Designing a minibinder for an SCP2 sterol-binding domain-containing protein

The target is an SCP2 sterol-binding domain-containing protein from Actinomycetes.

Target sequence: MNATPASGAGGQEAVQRSLENLASRLEKTRGLRDGHALLHLSGAGGGTYVLSTQRGEAAVSRSEAGAVRSDEPPVVEVMGDAETVRAILDGEIDARERFLQGGLQVRGDLRYLSDVALELGLLKHPL

Starting binder: MSEALARLIEKVKEYYEGGDKSPDARIRVLEAIQEVWWEFEQNGIEEEYGISLEELRRIAREVMA

The two are predicted to dock like this:
Amino acid sequence: MNATPASGAGGQEAVQRSLENLASRLEKTRGLRDGHALLHLSGAGGGTYVLSTQRGEAAVSRSEAGAVRSDEPPVVEVMGDAETVRAILDGEIDARERFLQGGLQVRGDLRYLSDVALELGLLKHPL
Amino acid sequence: MSEALARLIEKVKEYYEGGDKSPDARIRVLEAIQEVWWEFEQNGIEEEYGISLEELRRIAREVMA
């Protein structure tokens, strides 16, 4: 008998999977910096996700709500709805439009984010 | 007025009144907008900032047009 994932747990698994796919693609980009990105996601599938990059390797983990485990400031920090972020990462929603509408809040090095997103195909034009 | 809003006002003025419309100039305006959006989301009190979310969206779209 196959277990049917609960809606809340399924949302977190979907977000984690999308971020792990992003991490694999990031390992192939040219301008990848060591550090981390923090994603504070709300709604179903929410939580605080950490995308770490070190020496060309990338990994994703999820922290308990309100727990940040890094001593260094993130390169990029994102706040937004978890389903929106998942949909952006999976190519279902346009990232640039959501960024310009204020539906996705981003802090940190926007130039770096723009350059990486262009190489990944998440943006067609720089910010 | 918050520091983020003051910085946004300054960057918008520099962008529209200055001659530099380069990608770097656009990014500086967008960074300032994002800091104000971040404060709105964290604080949940848009009316205390003297600028509306709609106005921020309009500026962002115009800068990126």
């Amino acid at each position: 008998m196959n277990a049917t994932p609960a809606s809340g747990a399924g949302g977190q698994e979907a977000v984690q999977r999308s971020l792990e796919n992003l991490a694999s693609r990031l390992e192939k980009t040219r301008g990848l910096r060591d550090g981390h990105a923090l994603l504070h996601l709300s709604g179903a599938g929410g939580g605080t996700y950490v995308l770490s990059t070190q020496r060309g390797e990338a990994a994703v983990s999820r922290s308990e709500a309100g727990a940040v485990r890094s001593d260094e400031p993130p390169v990029v920090e994102v706040m937004g709805d978890a389903e929106t972020v998942r949909a952006i990462l999976d190519g279902e929603i346009d990232a640039r439009e959501r960024f310009l509408q204020g539906g996705l809040q981003v802090r940190g090095d926007l130039r770096y984010l723009s350059d990486v997103a262009l190489e990944l195909g998440l943006l067609k034009h720089p910010l | 007025m918050s520091e983020a809003l003051a910085r946004l006002i300054e960057k918008v003025k520099e962008y529209y009144e200055g001659g530099d419309k380069s990608p770097d100039a656009r990014i500086r305006v967008l960074e300032a907008i994002q800091e104000v959006w971040w404060e709105f989301e964290q604080n949940g009190i848009e009316e205390e900032y003297g600028i509306s979310l709609e106005e921020l969206r309009r500026i962002a779209r115009e800068v990126m047009a």

However plausible they look, all the structures and binding effects here are computed, not measured.

Is W38Y deleterious to binding? In the binder's second helix, W38 lies against target residues H40, E77, V78, M79, Q105, V106 and R107. Yes, it is predicted to be deleterious. The mutant cannot be placed reliably on the target, perhaps because tyrosine's single ring covers too little of this broad strand surface.

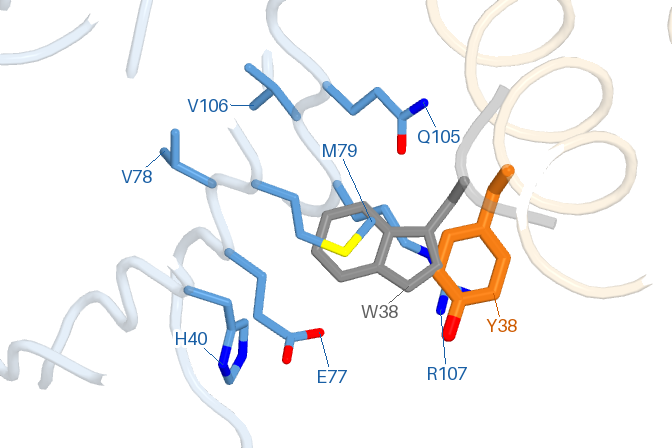
W38Y beside target H40, E77, V78, M79, Q105, V106 and R107, with the old side chain gray, the new one orange and the target's residues blue. Only one of the repeated predictions is pictured each time, with dashes for its possible hydrogen bonds; some don't hold up in repeat predictions, and the text doesn't count them.

Does I27G bind more tightly than the parent, our best design so far? Binder I27, on the same helix, rests against the target's L110 and L127. No, predicted binding is weaker, and no dependable binding position emerges. Glycine has no side chain to offer those leucines and may also loosen the helix.

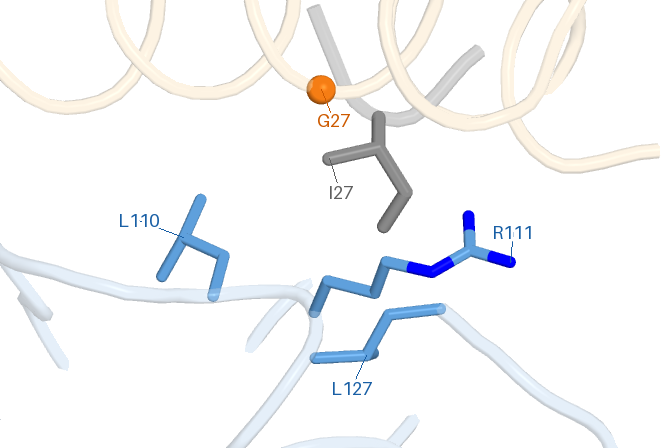
I27G with target L110, R111 and L127.

Should W38L, which replaces the binder tryptophan lying across the target's strands, bind worse than the parent? Yes, it is expected to bind worse. Its placement is again uncertain. Leucine keeps the hydrophobic character, so the site seems to need tryptophan's wide, flat shape.

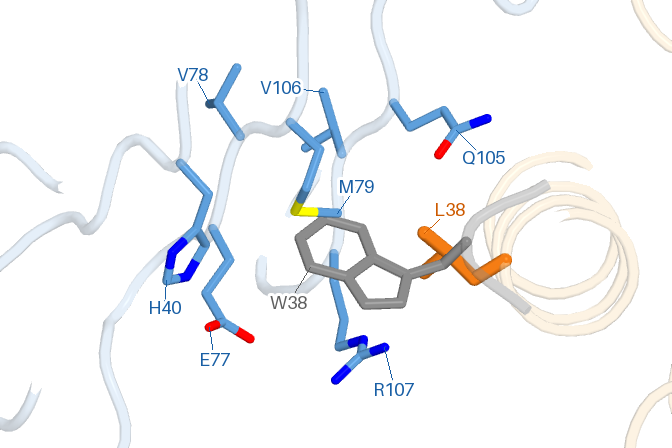
W38L with target H40, E77, V78, M79, Q105, V106 and R107.

Does R26F still hold onto the target as well as before? R26, in the binder's second helix, only grazes target L127. No, its predicted hold is far weaker. The modelled complex becomes unreliable, a loss that so slight a contact does not explain.

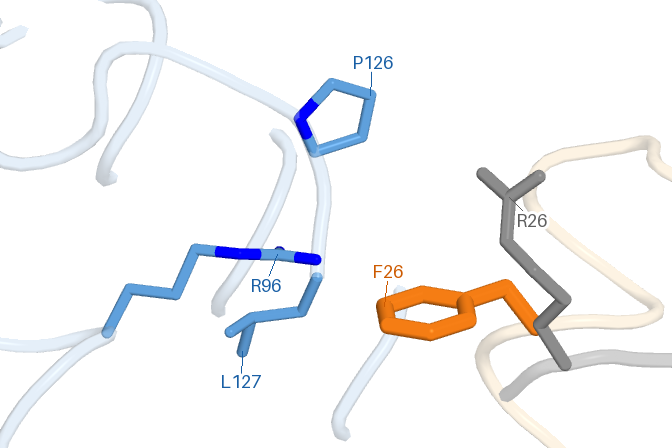
R26F with target R96, P126 and L127.

Is P23R harmful to binding? Binder P23, early in the second helix, just brushes the target's R111 and L127. No, the prediction is that it helps, and this mutant becomes the parent. The arginine lies along target R111 despite their like charges, forms a salt bridge with D115, and hydrogen bonds to S114 and the backbone of L127. Engaging this patch probably outweighs binder I27's lost contact with target L110.

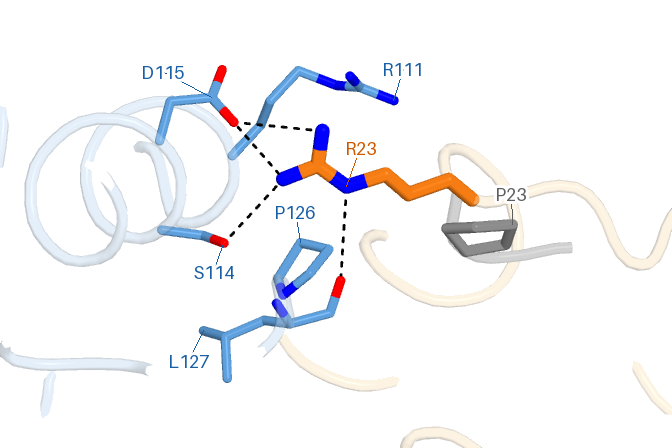
P23R with target R111, S114, D115, P126 and L127.

Does E41D tighten binding? E41, farther along the binder's second helix, leans on target M79 and Q105. No, computed binding is weaker. Aspartate makes no lasting contact with the target. It has the same charge but is one carbon shorter, so reach is probably what matters.

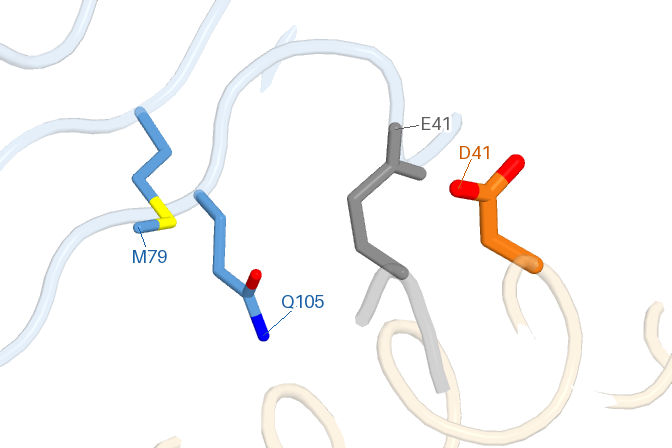
E41D with target M79 and Q105.

Should we expect R57K to bind worse? R57, in the binder's third helix, touches target Q101 and hydrogen bonds to its backbone. No, it is predicted to bind about the same, and the parent stays. Lysine keeps both interactions, suggesting that either long, positive side chain can do the job.

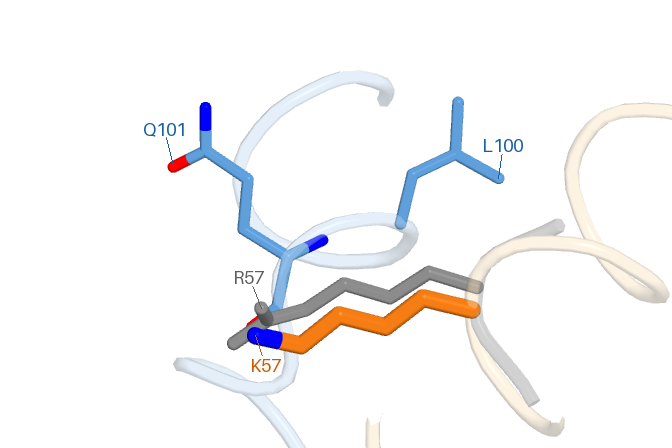
R57K with target L100 and Q101.

Does Q34L hold on as well as the parent? Midway along the binder's second helix, Q34 meets target F99 and V106 and hydrogen bonds to the V106 backbone. Yes, about as well in the prediction, though it is not carried forward. Leucine loses the hydrogen bond but adds target L110 to the other contacts. That hydrophobic gain may offset the missing bond and some losses elsewhere, including the salt bridge from binder R61 to target E97.

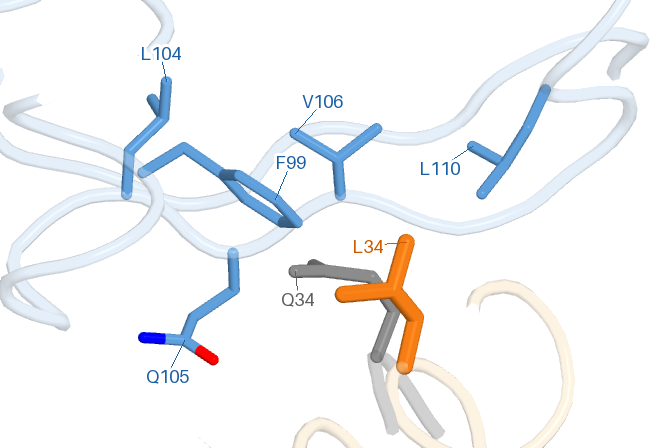
Q34L with target F99, L104, Q105, V106 and L110.

Is R23K deleterious? Binder R23 lies along target R111 and makes polar links to S114, D115 and the L127 backbone. Yes, it is predicted to weaken binding. Lysine keeps the D115 salt bridge and reaches target P126, but loses the hydrogen bonds and no longer rests on R111, though their like charges stay close. Binder W38 also slips off target H40. Positive charge alone seems insufficient, and arginine's flat end may suit R111 better.

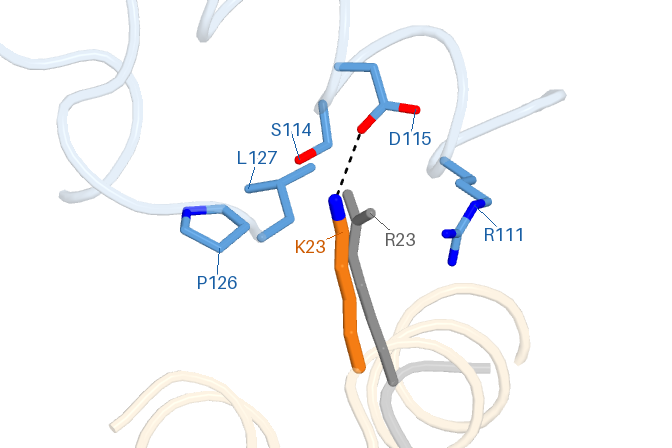
R23K with target R111, S114, D115, P126 and L127.

Does A60K bind more tightly than the parent? A60, in the binder's third helix, makes only glancing contact with target L100. Yes, it is predicted to bind far more tightly, and it joins P23R in the new parent. Lysine lies against target F99 and L100 and hydrogen bonds to the F99 backbone. Its carbon chain probably suits the hydrophobic pair while its amine satisfies a carbonyl. Elsewhere, binder Q34 gains a hydrogen bond to target Q105, and binder E41 loses touch with that residue.

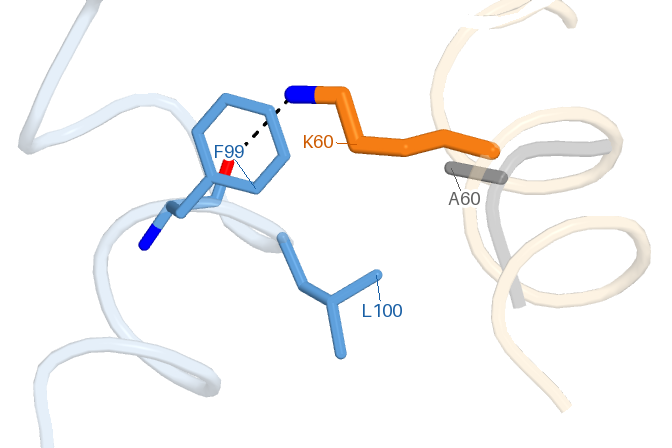
A60K with target F99 and L100.

Should Q42V bind worse than this new parent? Q42, in the binder's second helix, now only skims target M79. No, predicted binding is about the same, so the parent is unchanged. Valine's contact is just as faint, suggesting that this position contributes little.

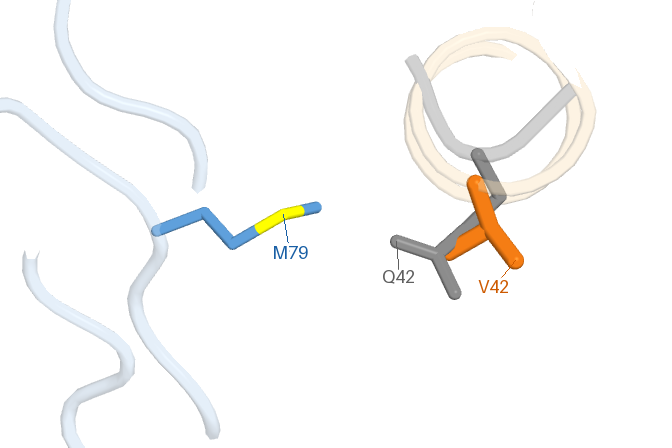
Q42V with target M79.

Does K60I keep the parent's grip? It replaces the binder lysine that touches target F99 and L100 and bonds to the F99 backbone. No, the modelled grip is far weaker. Isoleucine touches only L100 and has no side-chain hydrogen bond donor, so losing F99 is a likely cause. The binder also loses L30's contact with target L127, Q34's bond to Q105 and R61's salt bridge to E97.

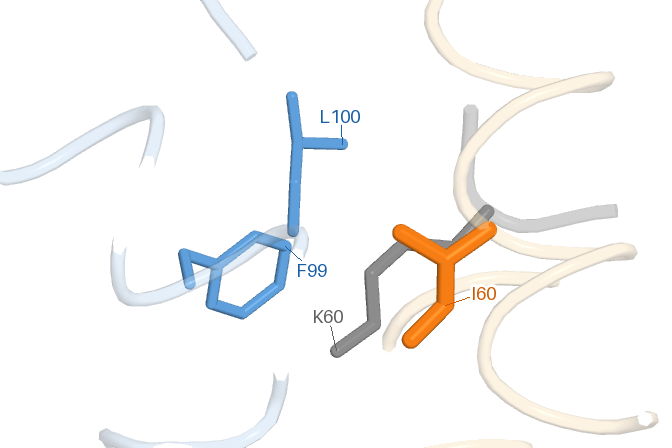
K60I with target F99 and L100.

Is K60P, another swap of the binder lysine beside target F99 and L100, deleterious? Yes, severely so in the prediction. Proline also retains only L100, and binder L30 and Q34 suffer the same losses as with isoleucine. Besides giving up the hydrogen bond, proline may distort the third helix.

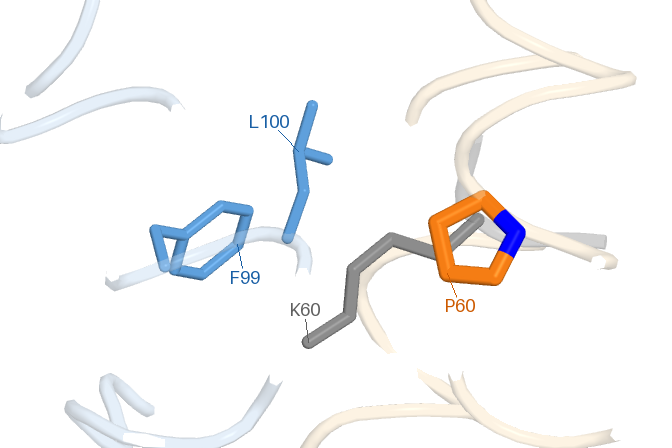
K60P with target F99 and L100.

Does I27W give tighter binding? In the current parent, binder I27 sits against target R111 and L127. No, binding is predicted to be weaker. Tryptophan adds contacts with target L110 and S114, but binder R23 loses its hold on R111 and S114. The large ring appears to crowd out its neighbor, which, together with the glycine result, points to a medium-sized side chain here.

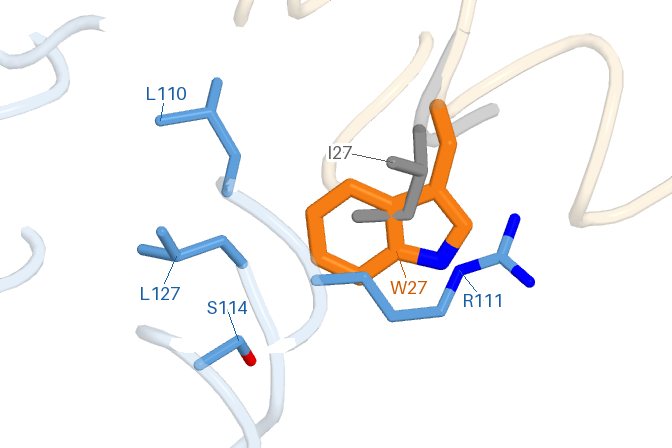
I27W with target L110, R111, S114 and L127.

Should K60L bind worse than the parent, whose lysine both covers target F99 and L100 and bonds to the F99 backbone? Yes, it is expected to bind far worse. Leucine still touches both residues but cannot make the hydrogen bond, the clearest sign that lysine's polar tip matters. Binder Q34 also loses its bond to target Q105, and binder W37 and R57 lose interactions with target Q101.

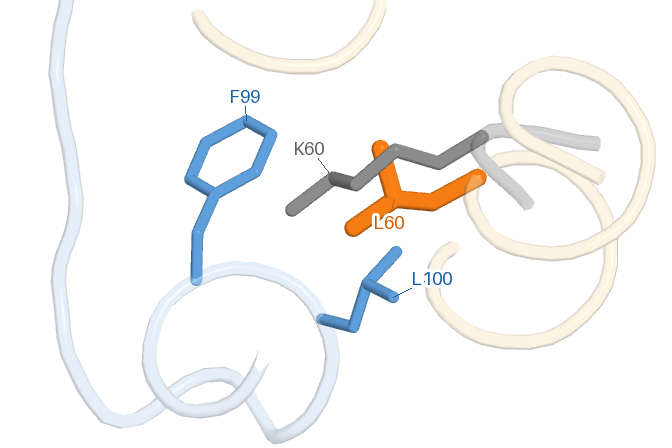
K60L with target F99 and L100.

Does R23Y still hold on as well? Binder R23 currently rests on target R111, hydrogen bonds to S114 and pairs with D115. Yes, the predicted hold is about equal, and the parent stays. Tyrosine keeps the R111 contact and S114 bond and adds target P126, while the bond from binder M64's backbone to target R96 disappears. The D115 salt bridge seems dispensable, perhaps because a neutral ring can lie against R111 without repulsion.

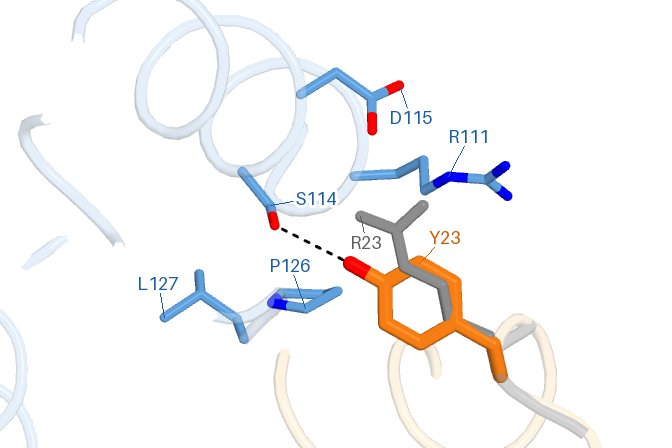
R23Y with target R111, S114, D115, P126 and L127.

Is M64Y bad for binding? Near the binder's C-terminus, M64 nestles among target R96, F99, L100 and L127, with its own backbone hydrogen bonded to R96. Yes, the prediction is weaker binding. Tyrosine touches the same residues, but the bond goes, as does binder W37's contact with target Q101. Since R23Y loses that bond at no clear cost, the explanation may be that flexible methionine fits better than a rigid ring.

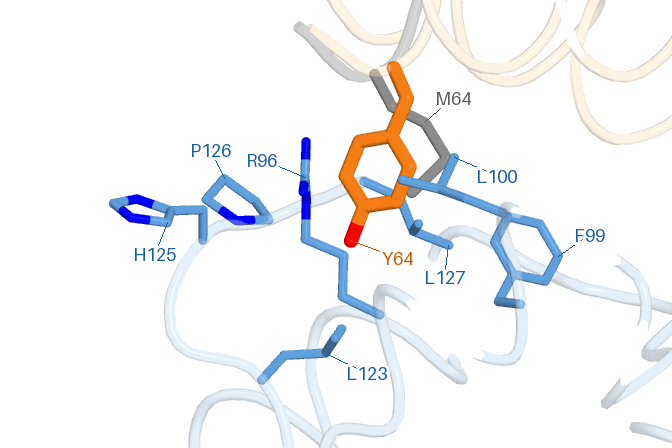
M64Y with target R96, F99, L100, L123, H125, P126 and L127.

Does R23H bind more tightly than the parent, where the binder's arginine engages target R111, S114 and D115? No, computed binding is essentially unchanged, and arginine is kept. Histidine gives up S114 and D115, but rests on R111 and hydrogen bonds to the target's L127 backbone. Arginine, tyrosine and histidine all lay a flat side chain against R111, which may be what separates them from proline and lysine.

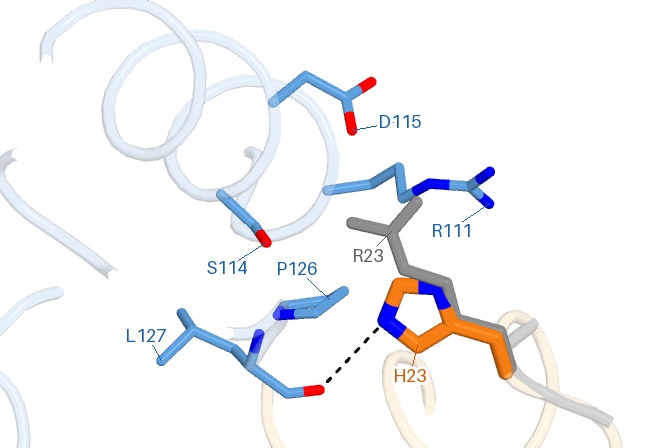
R23H with target R111, S114, D115, P126 and L127.

The best design overall carries P23R and A60K. It is predicted to bind far better than the starting binder, with a confidently modelled interface.

Final binder: MSEALARLIEKVKEYYEGGDKSRDARIRVLEAIQEVWWEFEQNGIEEEYGISLEELRRIKREVMA

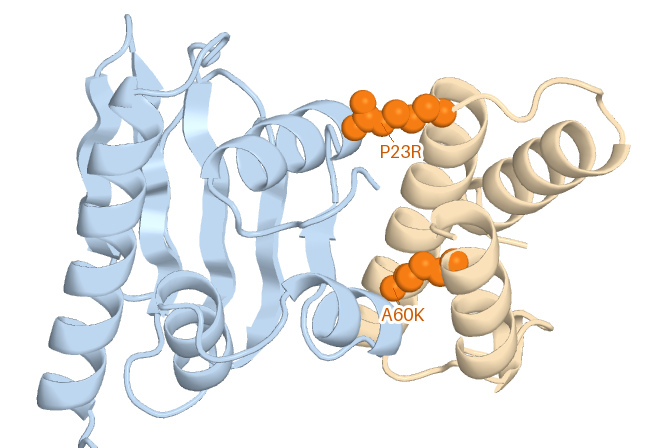
The whole final complex, with the target pale blue, the binder pale orange and the side chains that differ from the start as orange spheres.

For this target, the predictions favor a binder whose second helix presents W38 to the strand surface around M79 and V106, a medium hydrophobic residue at 27 to the patch around L127, and a glutamate at 41 long enough to reach M79. Binder position 23 does best with a flat, hydrogen-bonding side chain against target R111, whether arginine, tyrosine or histidine. On the third helix, they strongly favor K60, which combines contact with target F99 and L100 with a hydrogen bond to the F99 backbone, and they prefer methionine to tyrosine at 64.

The binder appears to have some freedom at 34 (glutamine or leucine), 42 (glutamine or valine) and 57 (arginine or lysine). The predictions advise against shrinking W38 or E41, putting glycine or tryptophan at 27, or using proline or lysine at 23. The largest predicted losses come from phenylalanine at 26 and from replacing K60 with a nonpolar residue.